Student: The target is a tail assembly chaperone: MSSKSIEDRKAALFARTSTPVLLQSAATLEALSSPTADQRMVRAWTFDEIERRVGKITLDEEPEFERVYDETDSYLAALVALRPQLAK

The starting antibody Fv, with heavy (HC) and light (LC) chains each numbered sequentially, is: VH: QVQLVQSGAEVKKPGASVKVSCKASGYTKKYLYLNWVRQAPGQGLEWMGWIYLKLEITNYAQKVQGRVTMTADTSTSTAYMDLRSLRSDDTAVYYCARNGIPENDETVFVTDVWGQGTTVTVSS VL: DIVMTQTPLSLSVTPGQPASISCKSSQSLLHSNGKTYLYWYLQKPGQPPQLLIYEVSNRFSGVPDRFSGSGSGTDFTLKISRVEAEDVGIYYCMQRIVYPLTFGQGTKVEIK

Modelled complex:
């Protein structure tokens, strides 16, 4: 499967999905205790799309990201902390 | 001590796929990025991407985008790198490597622990 | 991509003598946060790379004080004040300011 085909499928999946809806989906997917293979794939795609919209965590941000993640036990909470536009 | 232990050497033909594993043992932080880096014979190091194991969030180097899939099994702290459509120039030693925070500098990550490497040979 | 260029590519040193390795980047490695994302690794024969220096000049845990790093912007230097037999191998500089992470082509250090 080519990377272009995967990217086209991702784009179609999120084409009309608002950022607030993506955040709800990400929270639900992160909370899953025993996700299926499909749920794991959609979870990874959902977080990737959120980061595409607001900017991926940069190398200089990784230590602070890890500290917030350790406090909250949530990748999403740590991402929102470093991307405050998501909290709006 | 944290150690990264990789799967054994592989010999493949062009067009095949290879899947290399990397198991973390010892102390492992809750949050774990693993880098994949390869080294062709007599050449330097080339970063291929990283994976955050828990959520399988990935970042792939453009050169291998579309041919690589990185996955993880969090119950065993094991990462996998699957490289497809192999070519002779994919012959290399493949390393996994994790980031850590230096003891006296909590503001940075460094790539401090490397696996022993997995030799992949692609020949007709 | 940021290109990392090392000189020399090979260095033959008498034991106990100093060695110096240059690394130049195609773009500044200085981030707006004031940090410079330049790192040095040593790959001893038959081993994976090991971290020597992080952020230009900070020695990683367990690295002897005969290793020192310096530089700024796009020009960096690794120095070994007195080369020992255990220092042989290939030295790489690496940048972590942007993806993809990129390495210099390596400098092979040998004892003559």
């Amino acid at each position: 499967m080519s990377s272009k085909s995967i990217e086209d499928r991702k784009a179609a999946l999120f084409a009309r999905t608002s950022t607030p809806v993506l955040l709800q989906s990400a929270a639900t997917l992160e909370a899953l205790s025993s996700p299926t293979a499909d749920q794991r794939m959609v979870r990874a795609w959902t977080f990737d799309e959120i980061e595409r919209r607001v900017g991926k965590i940069t190398l200089d941000e990784e230590p602070e990201f890890e500290r917030v993640y350790d406090e909250t036990d949530s990748y999403l909470a740590a991402l929102v902390a470093l991307r405050p536009q998501l909290a709006k | 001590q944290v150690q990264l232990v990789q799967s054994g050497a592989e010999v493949k033909k062009p067009g095949a796929s290879v899947k290399v594993s990397c198991k973390a043992s010892g102390y492992t932080k809750k949050y774990l990025y693993l880098n994949w880096v390869r080294q062709a014979p007599g050449q330097g190091l080339e970063w291929m991407g990283w994976i955050y194991l828990k959520l399988e969030i990935t970042n792939y180097a453009q050169k291998v985008q579309g041919r690589v899939t990185m996955t993880a099994d969090t119950s065993t702290s094991t990462a996998y790198m699957d490289l497809r459509s192999l070519r002779s120039d994919d012959t290399a030693v493949y390393y996994c490597a994790r980031n850590g925070i230096p003891e006296n500098d909590e503001t940075v990550f460094v790539t401090d622990v490397w696996g022993q490497g997995t030799t992949v040979t692609v020949s007709s | 991509d940021i290109v990392m260029t090392q000189t020399p590519l090979s260095l033959s040193v008498t034991p106990g003598q100093p060695a110096s390795i240059s690394c130049k980047s195609s773009q500044s490695l200085l981030h707006s946060n004031g940090k410079t994302y330049l790192y040095w690794y040593l790959q001893k024969p038959g081993q994976p790379p090991q971290l020597l220096i992080y952020e230009v000049s900070n020695r990683f845990s367990g690295v002897p004080d005969r290793f020192s790093g310096s530089g700024s912007g796009t020009d960096f230097t690794l120095k070994i004040s007195r080369v020992e037999a255990e220092d042989v191998g290939i030295y790489y500089c690496m940048q972590r300011i942007v993806y993809p992470l990129t390495f210099g082509q390596g400098t092979k250090v040998e004892i003559k």

Tutor: Every structure and every effect on binding here is a computational prediction, not a measurement.

Student: The first trial changes N to E at HC position 99, which only grazes target E62. Is that bad news for binding?

Tutor: Yes, predicted binding suffers, so the starting design remains the baseline. The variant has no reliable pose to read contacts from, but a new carboxylate near E62 is plausibly repelled.

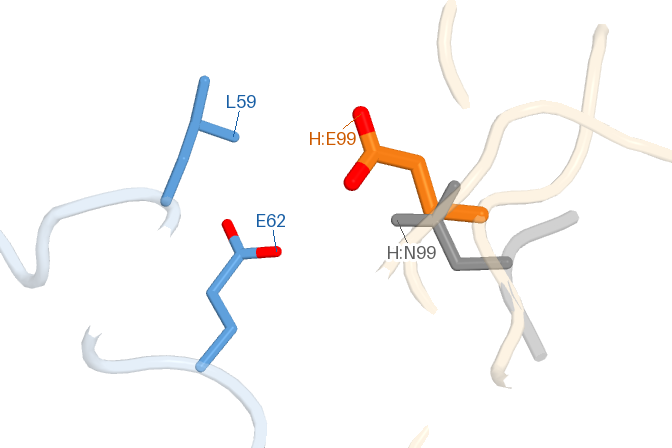
N to E at HC 99 with target L59 and E62, showing the old side chain in gray, the new in orange and target residues in blue. These views use one predicted model apiece and draw its polar contacts as dashes; some don't hold up in repeat predictions, and the text doesn't count them.

Student: Next come K to L at HC position 29 and Y to F at LC position 37. The lysine forms a salt bridge with target E66, and the tyrosine rests against target D60. Does this variant bind more or less avidly?

Tutor: Less avidly, by prediction, and again the pose is uncertain. Removing a positive charge and a hydroxyl beside acidic residues may hurt, though either mutation could be responsible.

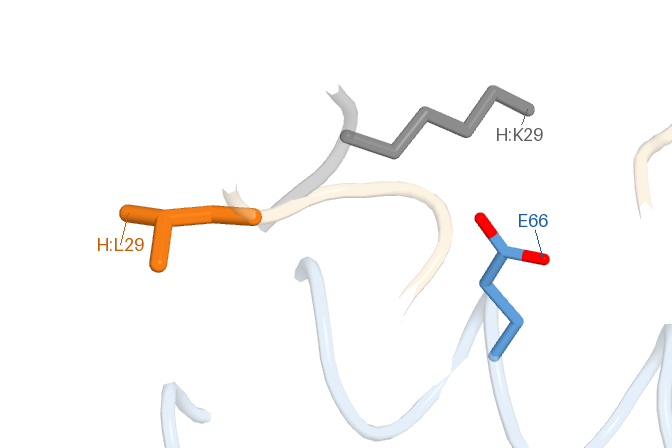
K to L at HC 29 with target E66, the variant overlaid on the earlier design's pose.

Student: Take L to N at HC position 32, which has no stable contact, and I to Y at HC position 57, which lies against target F47 and Y75. Tell me if that compromises binding.

Tutor: It doesn't; it greatly strengthens predicted binding, and this becomes the baseline. HC N32 hydrogen-bonds to target E66 through both backbone and side chain. HC Y57 leaves target F47, keeps Y75, touches E51 and hydrogen-bonds to D48 and K56. The HC K54 salt bridge to target D73 is lost. Both mutations add polar contacts, so the credit cannot yet be assigned.

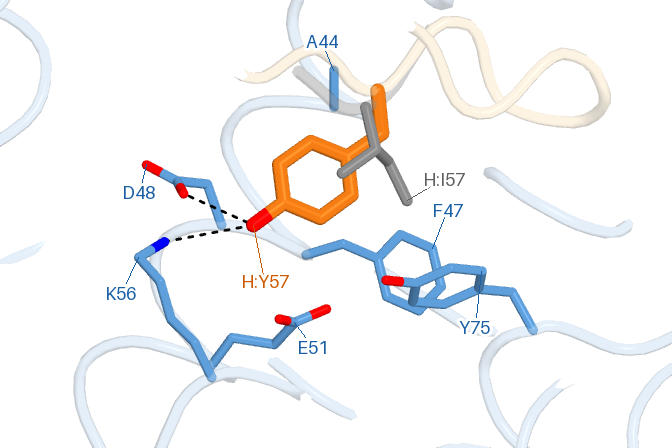
I to Y at HC 57 with target A44, F47, D48, E51, K56 and Y75.

Student: What is Y back to I at HC position 57 likely to do, given the tyrosine's bonds to target D48 and K56?

Tutor: Likely enhance binding, and this is the new baseline. The isoleucine nestles against target A44, F47 and Y75, and HC K54 regains target D73. That patch apparently prefers a compact hydrophobic side chain. Only HC N32 now differs from the start, so it accounts for the earlier gain.

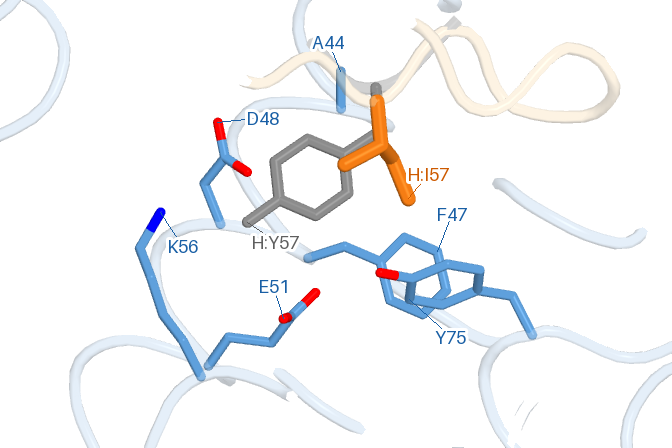
Y to I at HC 57 with target A44, F47, D48, E51, K56 and Y75.

Student: How would Y to F at HC position 52, with L to Y at HC position 55, change the interaction? The tyrosine touches target F65, Y69 and Y75 and hydrogen-bonds to E66. The leucine touches target E30, R43, F47 and Y75.

Tutor: It would strengthen it, the prediction says, and both mutations enter the baseline. HC F52 gives up target E66 but keeps the three aromatic neighbors. HC Y55 retains the leucine's contacts, adds target Y69 and hydrogen-bonds to E30, while HC N32 gains a bond to target D70. Rings seem to suit this aromatic cluster, though neither mutation is tested alone.

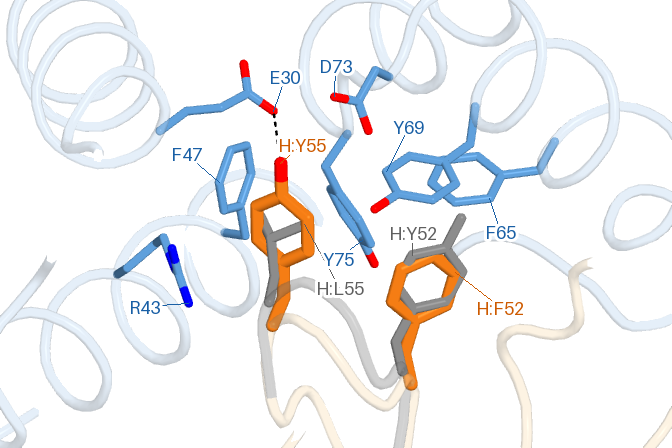
L to Y at HC 55 and Y to F at HC 52 with target E30, R43, F47, F65, Y69 and Y75.

Student: Now N to L at HC position 32 and F to L at HC position 109. The asparagine bonds to target E66 and D70, and the phenylalanine covers target E62, P63 and E66. Bad news?

Tutor: Yes, predicted binding suffers badly. HC L32 touches target E66 and Y69 without hydrogen bonds, HC L109 loses target E66, and HC E56 loses its salt bridge to target R40. The missing amide is my main suspect.

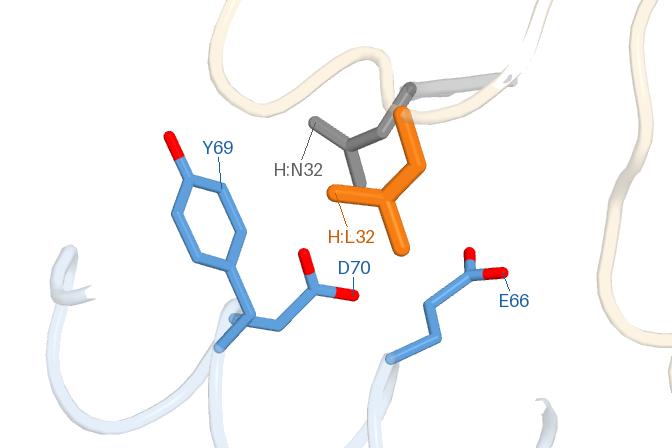
N to L at HC 32 with target E66, Y69 and D70.

Student: What about F to K at HC position 109, removing that same ring, with Y to F at LC position 99, which touches target L59 and hydrogen-bonds to E62? More or less avid?

Tutor: Less avid, in the model, so the baseline stands. The lysine finds no lasting partner despite the nearby acids, and LC F99 keeps only target L59. Both positions lose E62, which may explain the drop.

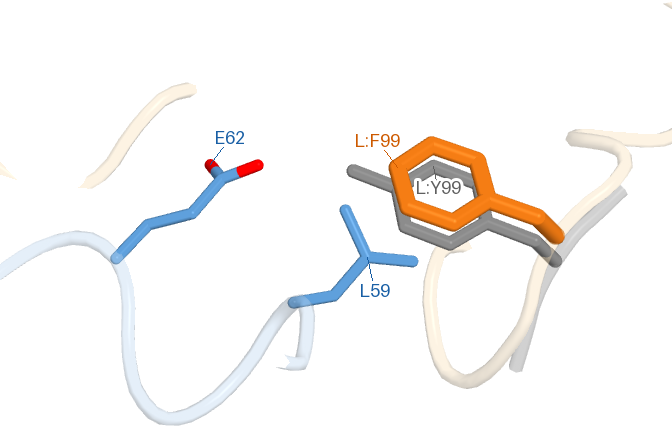
Y to F at LC 99 with target L59 and E62.

Student: Tell me if binding is compromised by N to L at HC position 32, the partner of target E66 and D70, plus I to R at LC position 97, which brushes target L59.

Tutor: Yes, predicted binding is severely compromised. The leucine holds no stable contact, and the arginine still only brushes L59, so suspicion again falls on position 32.

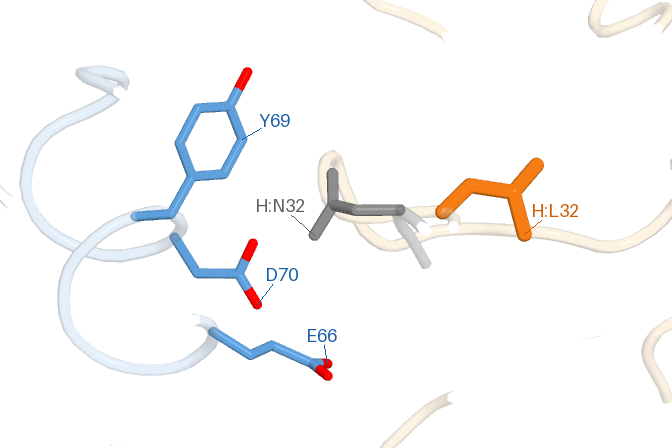
N to L at HC 32 with target E66, Y69 and D70.

Student: What is N to L at HC position 32 likely to do alone, with its bonds to target E66 and D70 at stake?

Tutor: Likely diminish binding sharply, so this mutation is enough by itself. The leucine disengages, and other contacts go too: HC K30 with target D70, HC F52 with target F65, and HC Y55 with target Y69. The amide can donate hydrogen bonds to carboxylates, and probably seats the neighboring loops by doing so.

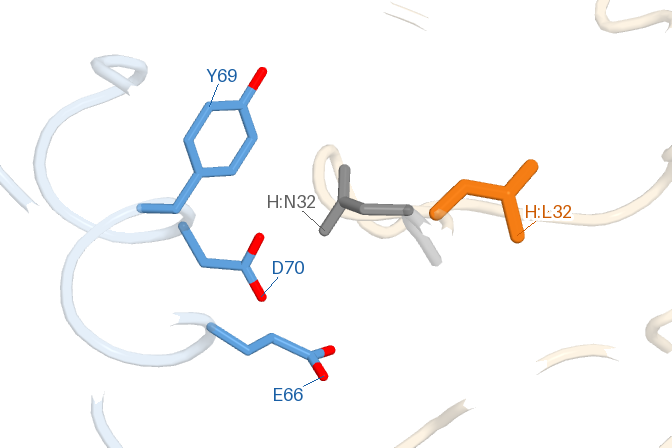
N to L at HC 32, on its own, with target E66, Y69 and D70.

Student: How would Y to W at HC position 55 and E to H at HC position 56 change things? The tyrosine hydrogen-bonds to target E30, and the glutamate pairs with target R40.

Tutor: They would weaken the modelled interaction. The tryptophan keeps the same neighbors but hydrogen-bonds to target Y69 instead of E30. The histidine loses the salt bridge and just skims target A44. Either lost polar contact could matter.

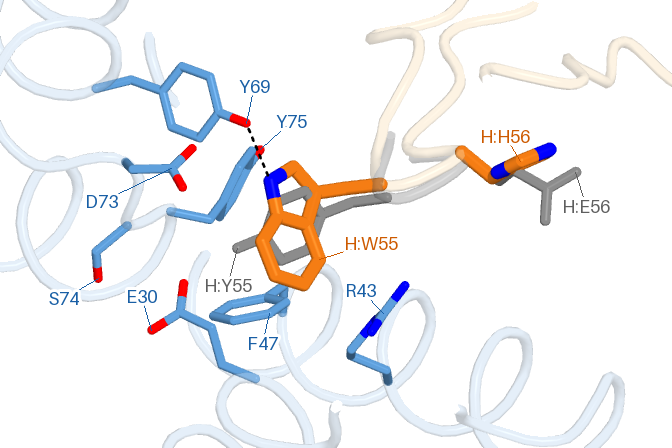
Y to W at HC 55 and E to H at HC 56 with target E30, R43, F47, Y69 and Y75.

Student: Is it bad news to change Y to N at HC position 33 and Y to L at LC position 99? The first leans on target E62; the second bonds to it and touches L59.

Tutor: Yes, binding is predicted to suffer. HC N33 hydrogen-bonds to target E66, but HC N32 loses its backbone bond there, and LC L99 keeps only target L59. HC W50 gains contact with target L59 and E62, apparently too little to replace two rings.

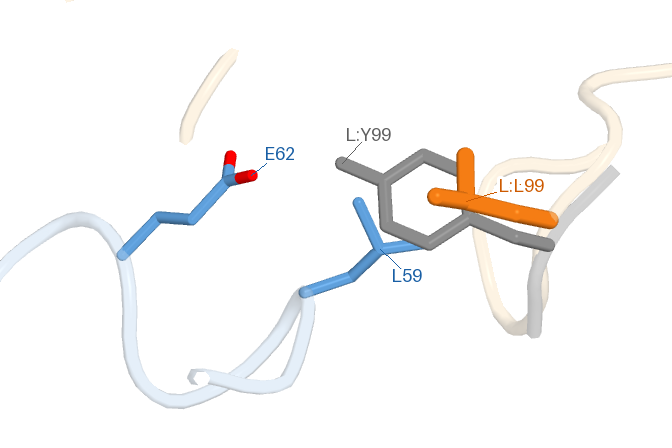
Y to L at LC 99 with target L59 and E62.

Student: Next, Y to D at HC position 55, which spans target E30, R43, F47, Y69 and Y75, and I to L at LC position 97, at the fringe of target L59. More or less avid?

Tutor: Less avid, as computed. The aspartate retains contact with target Y75 but puts a negative charge near E30. LC L97 stays marginal, so lost packing and repulsion at HC 55 are the likelier causes.

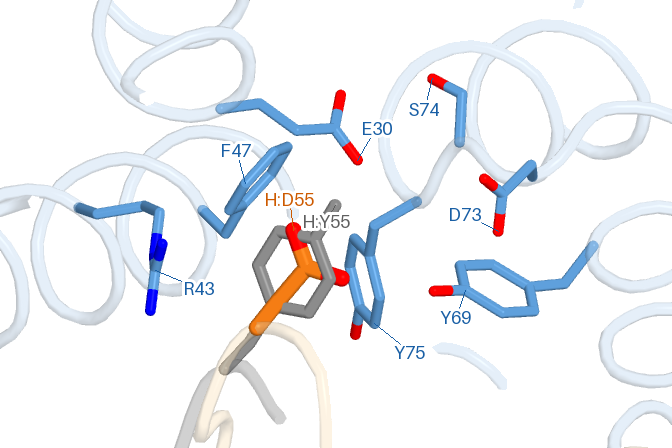
Y to D at HC 55 with target E30, R43, F47, Y69 and Y75.

Student: Tell me if F to S at HC position 109, over target E62, P63 and E66, compromises binding when paired with that I to L at LC position 97.

Tutor: No, predicted binding is about intact, though the baseline is kept. The serine only grazes target P63 and E66, and the leucine only grazes L59. HC N32 loses its backbone bond to target E66, while HC Y33 gains contact there. The ring at 109 seems dispensable.

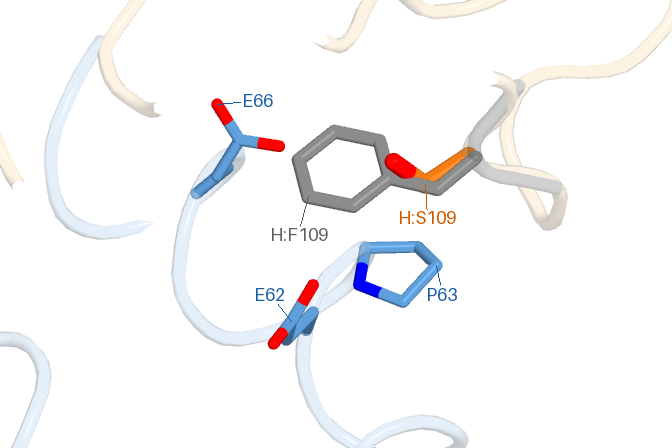
F to S at HC 109 with target E62, P63 and E66.

Student: What is F to V at HC position 109 likely to do alongside Y to H at LC position 99? Both old residues contact target E62.

Tutor: Likely almost nothing, and the baseline stays. The valine touches target E62 and P63. The histidine keeps target L59 without bonding to E62, and HC W50 gains contact with both. So that hydrogen bond appears nonessential, and the contacts don't explain why this pair fares better than the others at LC 99.

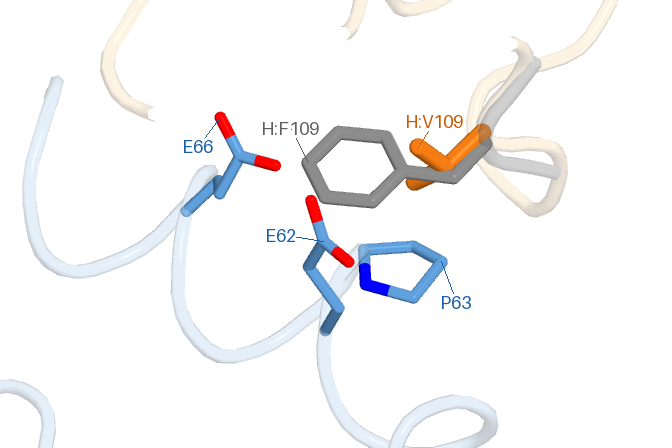
F to V at HC 109 with target E62, P63 and E66.

Student: How would N to D at HC position 32 and I to V at HC position 57 change the interaction? The asparagine bonds to target E66 and D70; the isoleucine meets target A44, F47 and Y75.

Tutor: They would greatly weaken it, by prediction. Aspartate has nearly asparagine's shape, but loses those bonds and brings a like charge near E66. The shorter valine reaches only Y75. Both may contribute, though the result fits a need for a hydrogen-bond donor at 32.

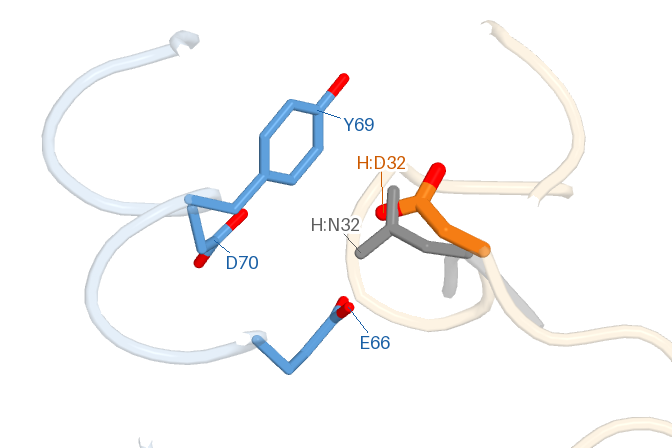
N to D at HC 32 with target E66, Y69 and D70.

Student: Now F to L at HC position 109, beside target E62, P63 and E66, and N to D at LC position 33, which lightly touches target D60. Bad news?

Tutor: Yes, modelled binding suffers. The leucine keeps E62 and P63, as the tolerated valine does, so I suspect the aspartate, whose negative charge sits close to D60.

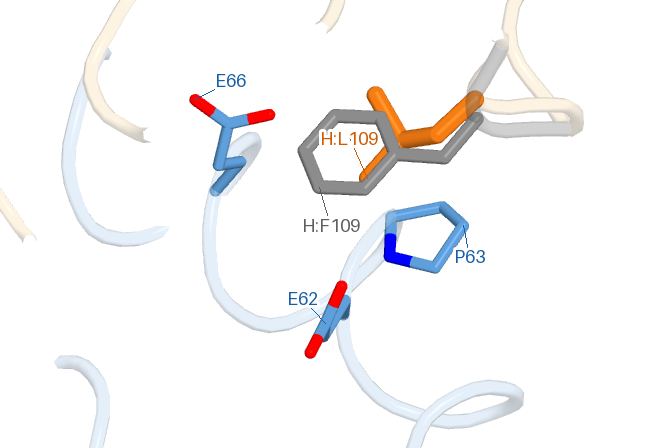
F to L at HC 109 with target E62, P63 and E66.

Student: In the baseline, HC Y31 only skims target E66. Is Y to L at HC position 31 more or less avid?

Tutor: About equally avid in the prediction, so it isn't adopted. The leucine makes no lasting contact, and HC N32 loses its backbone bond to E66. The tyrosine probably contributes little.

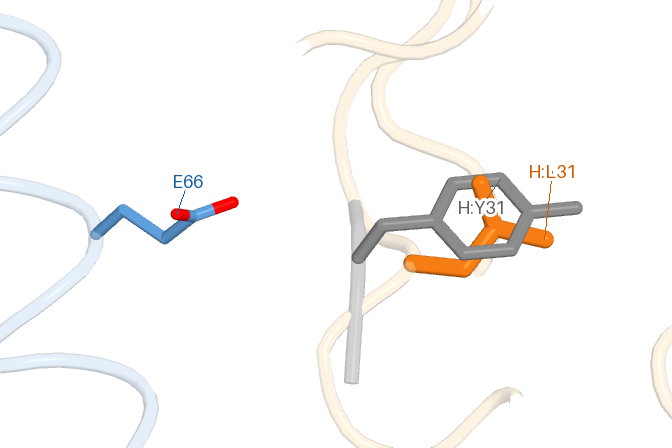
Y to L at HC 31 with target E66.

Student: Tell me if Y to K at HC position 31, with that same slight contact to target E66, compromises binding.

Tutor: No, predicted binding is essentially intact. The lysine grazes E66 without forming a salt bridge, and HC K54 loses its bridge to target D73. A nearby opposite charge seems insufficient for a gain.

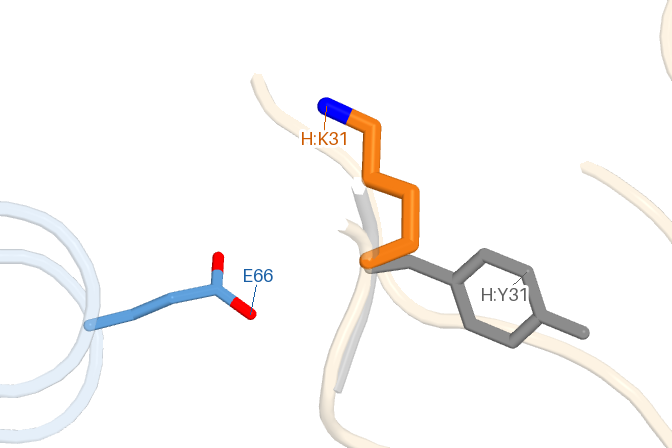
Y to K at HC 31 with target E66.

Student: Which design is best overall?

Tutor: The one from the fifth trial, with L to N at HC position 32, Y to F at HC position 52 and L to Y at HC position 55. Its interface is modelled with confidence, and it is predicted to bind far better than the start: VH: QVQLVQSGAEVKKPGASVKVSCKASGYTKKYNYLNWVRQAPGQGLEWMGWIFLKYEITNYAQKVQGRVTMTADTSTSTAYMDLRSLRSDDTAVYYCARNGIPENDETVFVTDVWGQGTTVTVSS VL: DIVMTQTPLSLSVTPGQPASISCKSSQSLLHSNGKTYLYWYLQKPGQPPQLLIYEVSNRFSGVPDRFSGSGSGTDFTLKISRVEAEDVGIYYCMQRIVYPLTFGQGTKVEIK

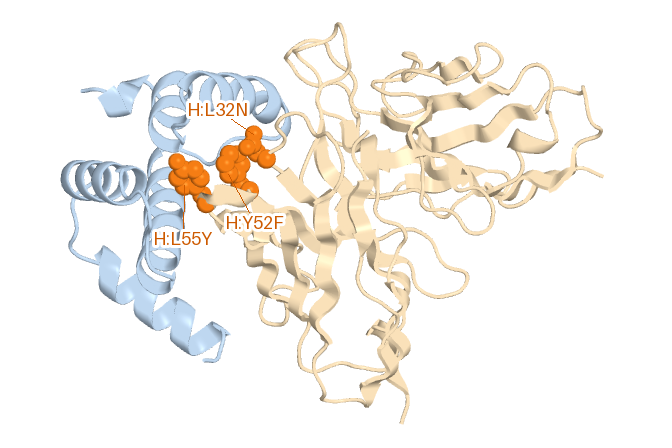
The final complex, with the target pale blue, the binder pale orange and side chains that differ from the start as orange spheres.

Student: What does this target want from a binder?

Tutor: Above all, the predictions favor asparagine at HC 32, donating hydrogen bonds to target E66 and D70. Around target F47, F65, Y69 and Y75, they favor phenylalanine at HC 52, isoleucine at HC 57 and tyrosine at HC 55, whose hydroxyl reaches target E30.

Salt bridges join HC E56 to target R40, HC K54 to target D73 and LC R96 to target E62, while LC H31 bonds to target D60 and LC Y99 meets target L59 and E62. None of these is tested alone. HC 31 tolerates change, and HC 109 appears to accept small side chains.

The predictions disfavor leucine at HC 32 and tyrosine at HC 57. Every variant that puts a new acid near target E30, D60, E62 or E66 also fares worse, so avoid adding negative charge there.